# Fitting a nanobody to a strand edge and helix of a PPPDE domain

An exposed strand edge offers backbone groups that need hydrogen-bond partners, while aromatic and aliphatic side chains are best shielded from water. This site, on a PPPDE domain-containing protein from leotiomyceta, presented both, with charged residues around the rim. The binder was a 113-residue nanobody. All structures and binding outcomes here were computed, and none was measured.

Target sequence: MSRYSFSIITYDRGERWDAPTKKKPYHWAFFLQTSTTSNVGHAFQLRGMPGAFYYSGEEAVDVSKSGSKNGQLEVGSVPVEKYERFKQLLRAVPIDNVESSRWNCQNWSLAALDWLRAEGFIAEEYPNNVIQYWLREDQ

Starting nanobody: DVQLQASGGGSVQAGGSLRLSCVASQNLSSSIEMGWYRQVPGSQRERVALIMGRLKWYAGSVEGRFTISRDNAKNSIYLQMNNLKPEDSAVYYCRALIKRDYWGQGTQVTVSS

The two are predicted to dock like this:
């Protein structure tokens, strides 16, 4: 295996309690698949809540065991020899903990995508607005 | 107007495979969004898999089992469905988004336990 498949996984967080007909924003996580025969790999995601977000780096996961997985978008691949650079880029993405900003894990993910795209991990013809459209909560 | 013809449905036992095909009546750019949707009577049509250029999206319920692909020379997209489950039983529709939605007529997939 010379490259890890790189995807964005969305997780359904249910409906808003104060607006039952509206969904909460999906949670987004980056996923690099490290097995050719299973859904095992490394996840990279923002954790926490507004005002207290944090990033813990590489998380070992098996995404087939998630009951809330909504969908998966294949966005590219990461050469194994560039995996450390991929991790360095994600560690450096700024985290906004100003609670009133409405900033969330999707904003972190979009900022990360800009940096990754600039270094060739994602094709430039797939800008953030295309990705957001495909991963949107409604139809 | 673009017309889409879906085919490849049928009956299989759980664990089986099917390959759906969708042929467009004219050449479509690979940059056009196309995909597969499915519907069980009484339910809303749901997205199964989408393709646009090299981007591919899969619903969580099918990821790892289904693969969408495009063959531009044949004006076609395909859905390879492996390890089928009874809950995959539905009418499968293909779709192309050009200026507006164009839908195929659907192809029935039935999976028995």
């Amino acid at each position: 295996m010379s490259r890890y498949s790189f995807s964005i996984i969305t997780y359904d967080r249910g409906e808003r309690w104060d607006a039952p007909t509206k969904k909460k924003p999906y949670h987004w996580a980056f996923f690099l698949q490290t097995s050719t025969t299973s859904n095992v790999g490394h996840a990279f995601q923002l954790r926490g809540m507004p005002g207290a977000f944090y990033y813990s780096g590489e998380e070992a996961v098996d995404v087939s065991k998630s009951g809330s997985k909504n969908g998966q978008l294949e966005v590219g691949s990461v050469p194994v020899e560039k995996y450390e650079r991929f991790k360095q880029l994600l560690r450096a993405v700024p985290i906004d903990n100003v609670e009133s900003s409405r900033w969330n894990c999707q904003n972190w993910s979009l900022a990360a995508l800009d940096w990754l795209r600039a270094e060739g991990f994602i094709a430039e013809e797939y800008p953030n607005n295309v990705i957001q459209y495909w991963l949107r909560e409604d139809q | 107007d673009v017309q889409l013809q879906a085919s490849g449905g049928g009956s299989v036992q759980a664990g089986g495979s099917l390959r759906l095909s969708c042929v467009a009546s004219q050449n479509l750019s690979s940059s056009i969004e196309m995909g597969w949707y499915r519907q069980v009577p009484g339910s809303q049509r749901e997205r199964v898999a989408l393709i646009m250029g090299r981007l591919k999206w899969y619903a969580g319920s099918v990821e790892g089992r289904f693969t969408i692909s495009r063959d531009n020379a044949k004006n076609s997209i395909y859905l390879q469905m492996n390890n089928l489950k009874p809950e995959d039983s539905a009418v499968y529709y293909c779709r192309a988004l050009i200026k507006r939605d164009y839908w195929g007529q659907g192809t029935q997939v039935t999976v028995s336990s």

Numbering is sequential along each chain and follows no antibody scheme. In the starting model, the binder's Lys56, Tyr58 and Gly60 paired backbone to backbone with the target's Glu74, Gln72 and Asn70. The binder's Glu33, Leu50, Met52, Leu55 and Trp57 gathered around Trp134 on a target helix. Each design was compared with the baseline, the best sequence up to that point.

## CDR1 and CDR2 beside the helix

The first design carried Ile32Thr, at a CDR1 residue with no persistent target contact. Predicted affinity went up, and the edit entered the baseline. Thr32 stayed clear of the target too, but the binder's Leu55 gained contact with the target's Leu73. The smaller, more polar side chain may have acted indirectly, by changing how the loops settled.

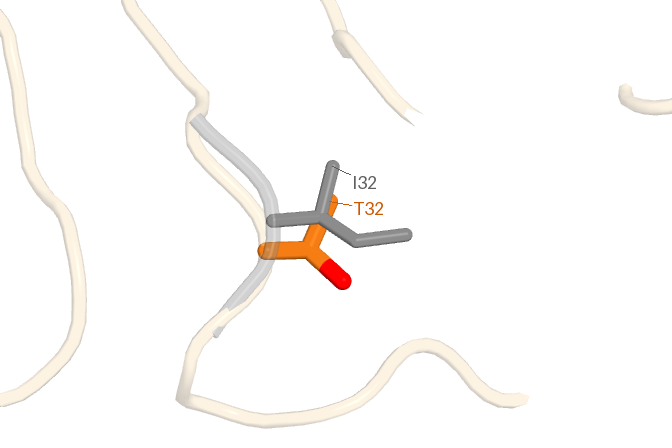
Ile32Thr, with no target residue near enough to draw; close-ups show old side chains in gray, new ones in orange and target residues in blue. Dashes in these pictures mark polar contacts in a single prediction; a bond that most other predictions lack is treated as absent in the text.

Leu55Met changed a CDR2 residue lying against the target's Leu73, Val75, Tyr126 and Trp134. This sequence was predicted to bind more tightly and became the baseline. Met55 kept all but Val75, and its backbone hydrogen-bonded to Tyr126. An unbranched, flexible chain may have fitted this hydrophobic patch more easily.

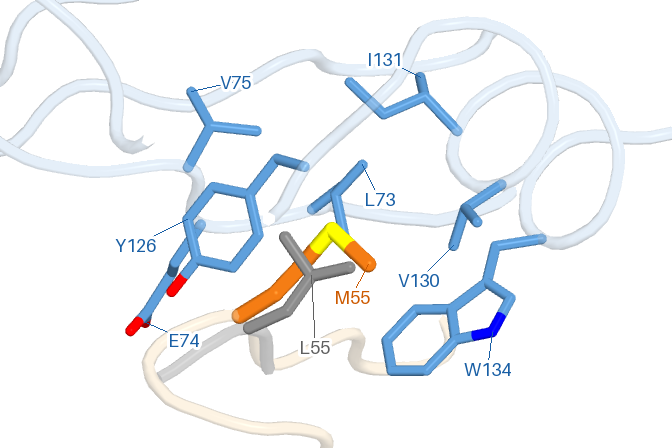
Leu55Met among the target's Leu73, Val75, Tyr126 and Trp134.

Ser31Leu and Met52Arg came together. Ser31 in CDR1 had no lasting contact, while Met52 in CDR2 rested on the target's Val130 and Trp134. With both edits, the binder was expected to bind less strongly, and the baseline stood. Leu31 only grazed the target's Glu125. Arg52 kept Trp134 and made a backbone hydrogen bond to Tyr126, but lost Val130.

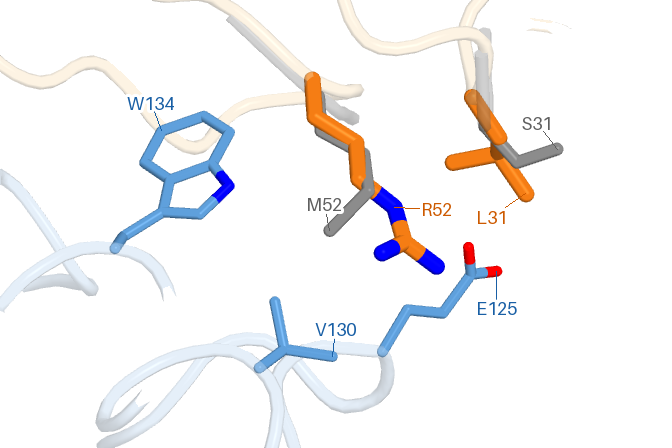
Ser31Leu and Met52Arg with the target's Glu125, Val130 and Trp134.

Met52Arg was then tried alone, again replacing the methionine on Val130 and Trp134. The model flagged it as probably looser than the baseline, and it was set aside. Arg52 touched only Trp134. Losing the nonpolar contact with Val130 plausibly cost both this design and the previous one.

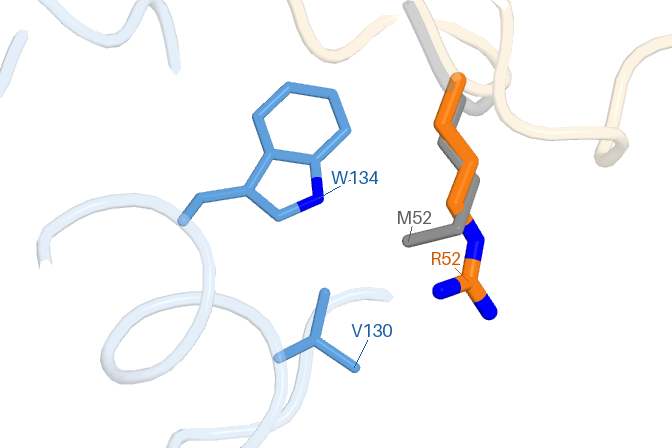
Met52Arg beside the target's Val130 and Trp134.

## The CDR2 surface between strand and helix

Trp57Glu replaced a CDR2 ring that spanned the target's Gly71, Gln72, Leu73 and Trp134. As a result, computed affinity decreased sharply, and the edit was dropped. The model could not place this binder reliably. A carboxylate would cover little of that largely nonpolar surface and be costly to bury.

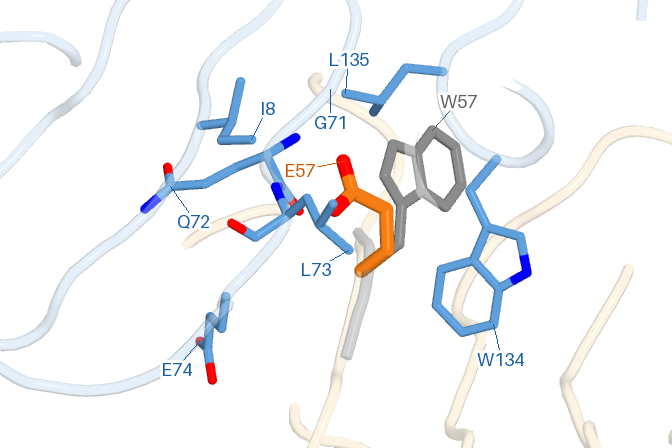
Trp57Glu laid onto the baseline's pose, near the target's Gly71, Gln72, Leu73 and Trp134.

Gly53Asn added a side chain where CDR2 just brushed the target's Tyr126. The edit was predicted to be binding-neutral and was not kept. Asn53 came lightly against Glu125 and Tyr126, suggesting room for an amide but little for it to grip.

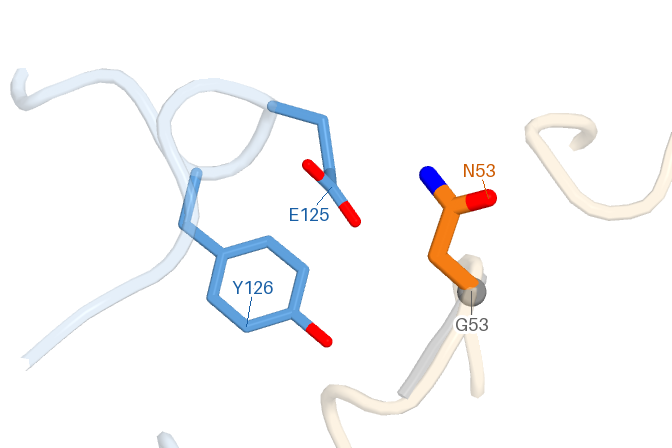
Gly53Asn near the target's Glu125 and Tyr126.

Leu50Ile and Trp57Phe changed two CDR2 residues bordering the target's Trp134, with Trp57 also covering Gly71 through Leu73. Predicted affinity for this variant went far down, and neither edit was retained. Ile50 still met Trp134, while Phe57 lost Gln72 and reached Leu135. Either isoleucine's branching near the backbone or the smaller ring could have spoiled the fit, since neither was tested alone.

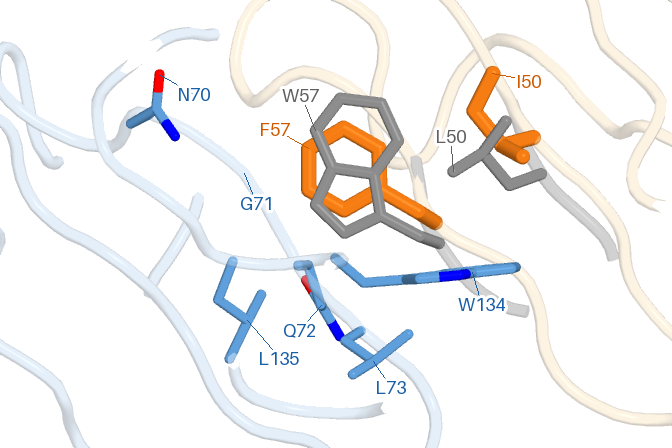
Leu50Ile and Trp57Phe with the target's Gly71, Gln72, Leu73, Trp134 and Leu135.

Glu33Phe was paired with Met55Val. Glu33 in CDR1 had leaned on the target's Trp134 and hydrogen-bonded to it, and Met55 had touched Leu73, Tyr126 and Trp134. This sequence was modelled as binding far more loosely and was discarded. No dependable arrangement of the complex emerged. Phenylalanine cannot replace glutamate's hydrogen bond, and valine lacks methionine's reach, so either might have been responsible.

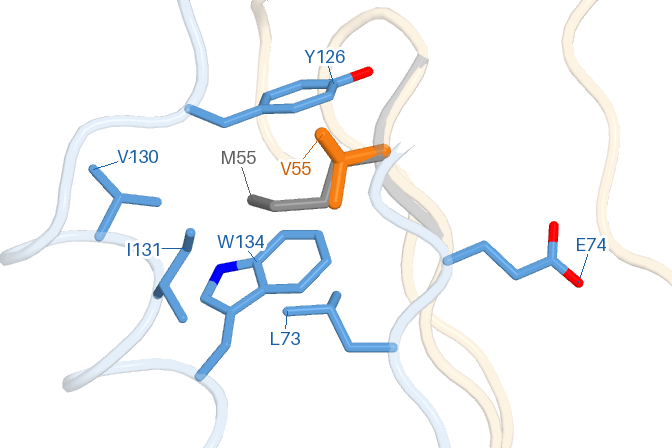
Met55Val laid onto the baseline's pose, among the target's Leu73, Tyr126 and Trp134.

Leu50Tyr enlarged a residue whose partner was the target's Trp134. Edited this way, the binder was expected to bind much less strongly, so leucine stayed. The binding geometry was again uncertain. A rigid phenol ring may have been too bulky for the space beside Trp134.

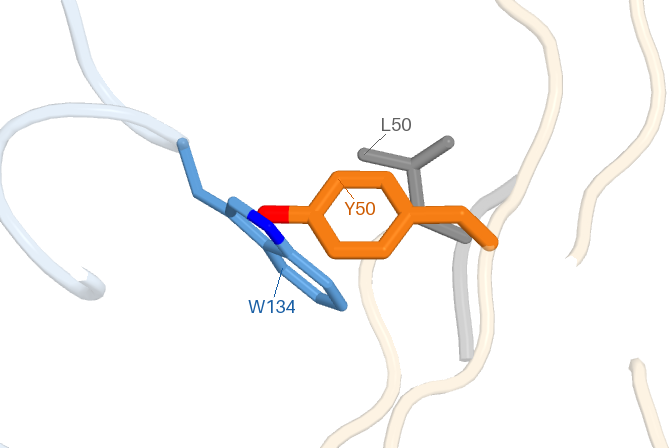
Leu50Tyr laid onto the baseline's pose, beside the target's Trp134.

Trp57Tyr returned to the ring over the target's Gly71, Gln72, Leu73 and Trp134. The prediction marked it as probably indistinguishable from the baseline, which kept tryptophan. Tyr57 preserved all those contacts and added Leu135. A large aromatic with a polar group apparently sufficed here.

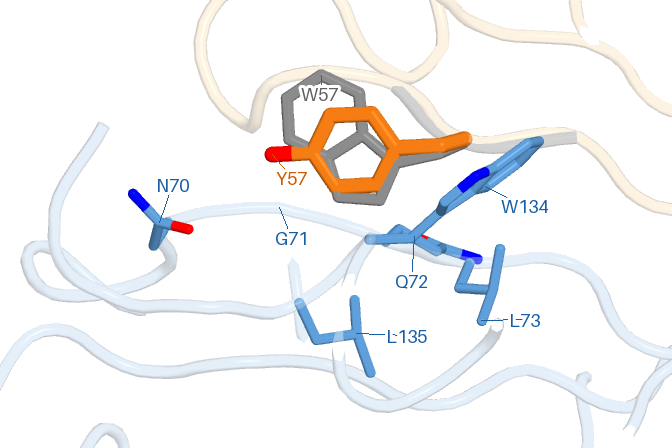
Trp57Tyr with the target's Gly71, Gln72, Leu73, Trp134 and Leu135.

## Along the strand edge

Ala59Leu lengthened a CDR2 side chain that skimmed the target's Asn70 and Gly71. Computed affinity held, and the baseline was unchanged. Leu59 made the same faint contacts, so its extra carbons probably found little surface to bury.

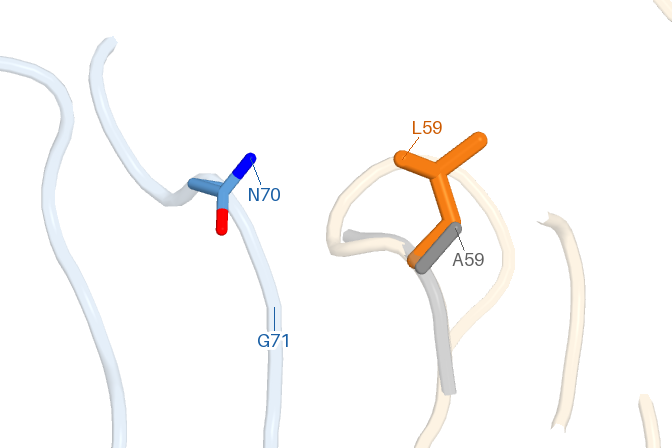
Ala59Leu near the target's Asn70 and Gly71.

Lys56Trp altered a CDR2 residue paired through its backbone with the target's Glu74. The edit was a large predicted loss for binding and was not adopted. Trp56 kept the pairing, lay against Glu74 and made another hydrogen bond to it. The binder's Met55 reached the target's Val75, while its Glu63 stopped nestling against Lys69. The added contacts may not have made up for removing a positive charge near Glu74, although Lys56 had shown no salt bridge.

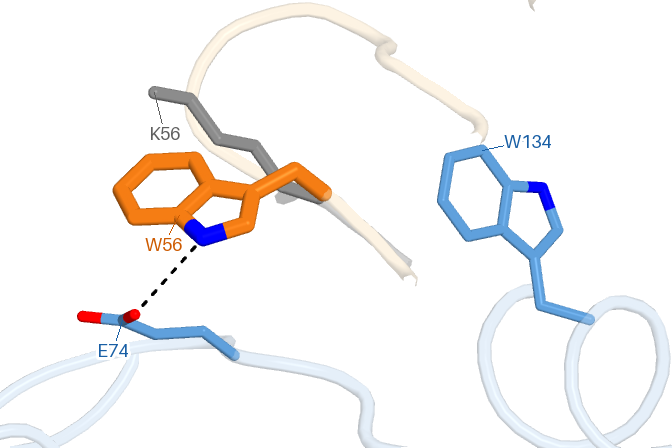
Lys56Trp with the target's Glu74 and Trp134.

## Around the target's Glu125, Tyr126 and Glu74

Met52Arg was combined with Arg54Ile in CDR2. Met52 had rested on the target's Val130 and Trp134, and Arg54 now engaged Tyr126 only through a backbone hydrogen bond. Predicted affinity went up, and both edits joined the baseline. Ile54 kept that bond and added side-chain contact with Tyr126. Arg52 made its own backbone bond to Tyr126 and this time retained Val130 as well as Trp134.

Because Met52Arg alone had been unfavorable, the gain pointed to Arg54Ile or to the combination. Isoleucine suits an aromatic neighbor, and removing Arg54 may also have spared Arg52 a nearby like charge.

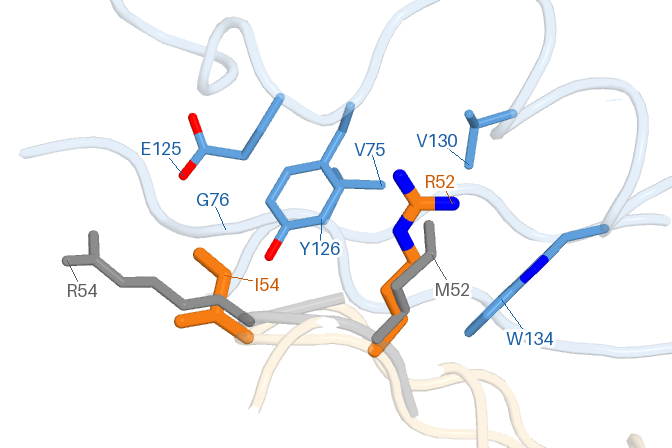
Met52Arg and Arg54Ile with the target's Glu125, Tyr126, Val130 and Trp134.

Ser31Leu was tried alone on this baseline, where the serine still made no regular contact. The sequence was predicted to bind about as tightly as before and was not kept. Leu31 settled against the target's Glu125 and Tyr126, but the binder's Arg52 lost its backbone bond to Tyr126. The two changes may have cancelled.

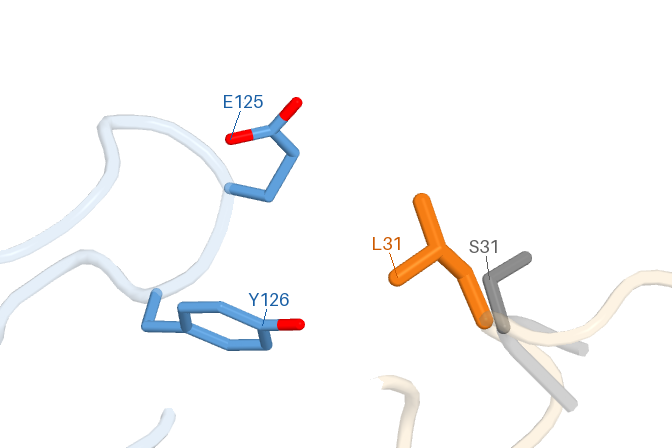
Ser31Leu beside the target's Glu125 and Tyr126.

Ser31Leu next came with Ile98Leu in CDR3; neither old residue had a consistent target partner. With these edits, the binder was expected to bind more strongly, and both were carried forward. Leu31 again met Glu125 and Tyr126 as Arg52 lost its backbone bond, and Leu98 remained away from the target. Ile98Leu was all that separated this design from the preceding one, so it appeared to help, at least alongside Leu31. The contacts did not explain how.

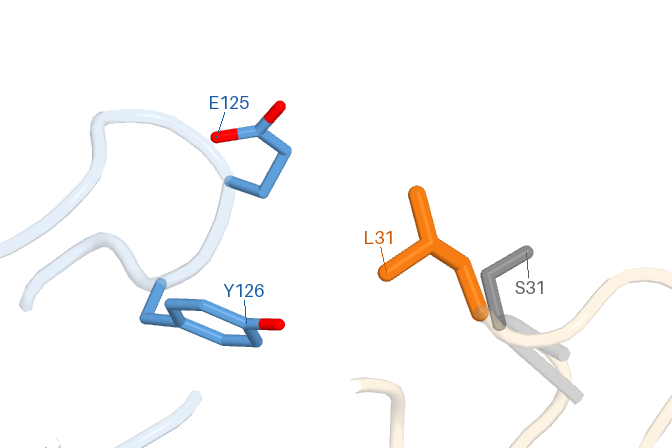
Ser31Leu, from the design that also carried Ile98Leu, with the target's Glu125 and Tyr126.

Lys56Thr shortened the lysine, which by now lay along the target's Glu74 as well as pairing with its backbone. The model flagged it as probably much looser than the baseline, and lysine was retained. Thr56 kept only the backbone pairing. The binder's Leu31 left Glu125 and Tyr126, and its Arg52 left Val130 while regaining the backbone bond to Tyr126. Both replacements for Lys56 had removed a flexible, positively charged chain, which suggested that backbone pairing alone was not enough.

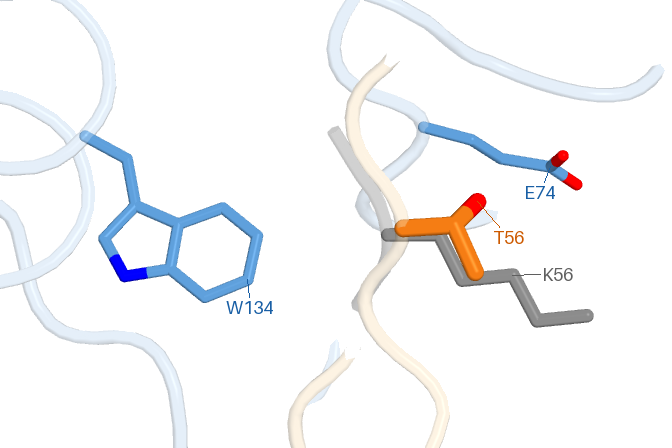
Lys56Thr with the target's Glu74 and Trp134.

Ile54Ser replaced a side chain that leaned on the target's Tyr126 while its backbone hydrogen-bonded there. As a result, modelled affinity decreased, and isoleucine stayed. Ser54 kept the backbone bond and traded the nonpolar contact for another hydrogen bond. The binder's Trp57 regained Gln72, but Leu31 lost Glu125 and Tyr126, and Arg52 lost a hydrogen bond to the Glu125 backbone. Covering Tyr126 seemed to be worth more than an extra polar link.

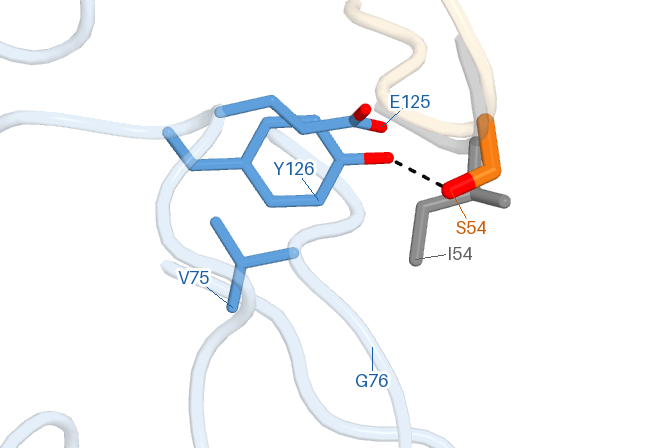
Ile54Ser near the target's Val75, Glu125 and Tyr126.

## The assembled interface

The best design overall carried Ser31Leu, Ile32Thr, Met52Arg, Arg54Ile, Leu55Met and Ile98Leu. It was predicted to bind far better than the starting nanobody, with a confidently modelled interface.

Final sequence: DVQLQASGGGSVQAGGSLRLSCVASQNLSSLTEMGWYRQVPGSQRERVALIRGIMKWYAGSVEGRFTISRDNAKNSIYLQMNNLKPEDSAVYYCRALLKRDYWGQGTQVTVSS

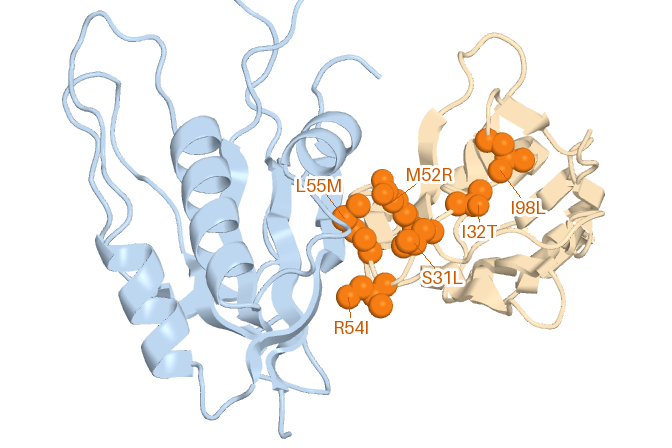
The whole final complex, with the target in pale blue, the binder in pale orange and the side chains that differ from the start as orange spheres.

## What this target wants from a binder

The predictions favored a close-fitting surround for the target's Trp134: leucine at binder position 50, methionine at 55, and tryptophan or tyrosine at 57. Glu33 supplied a hydrogen bond there, though its value was never isolated. Near the target's Tyr126, they favored a nonpolar side chain such as isoleucine at 54. Arginine at 52 was favored only in company with Ile54, and kept contact with Val130 in the best design.

Along the strand, the best design preserved backbone pairing through positions 56, 58 and 60, with lysine at 56 beside the target's Glu74 and a salt bridge from Glu63 to the target's Lys69. Positions 53 and 59 tolerated the larger residues tried, without benefit. Thr32 and Leu98, the latter alongside Leu31, appeared to help without touching the target.

The predictions argued against glutamate at 57, tyrosine at 50, serine at 54, and tryptophan or threonine at 56, and against the pairs Leu50Ile with Trp57Phe and Glu33Phe with Met55Val.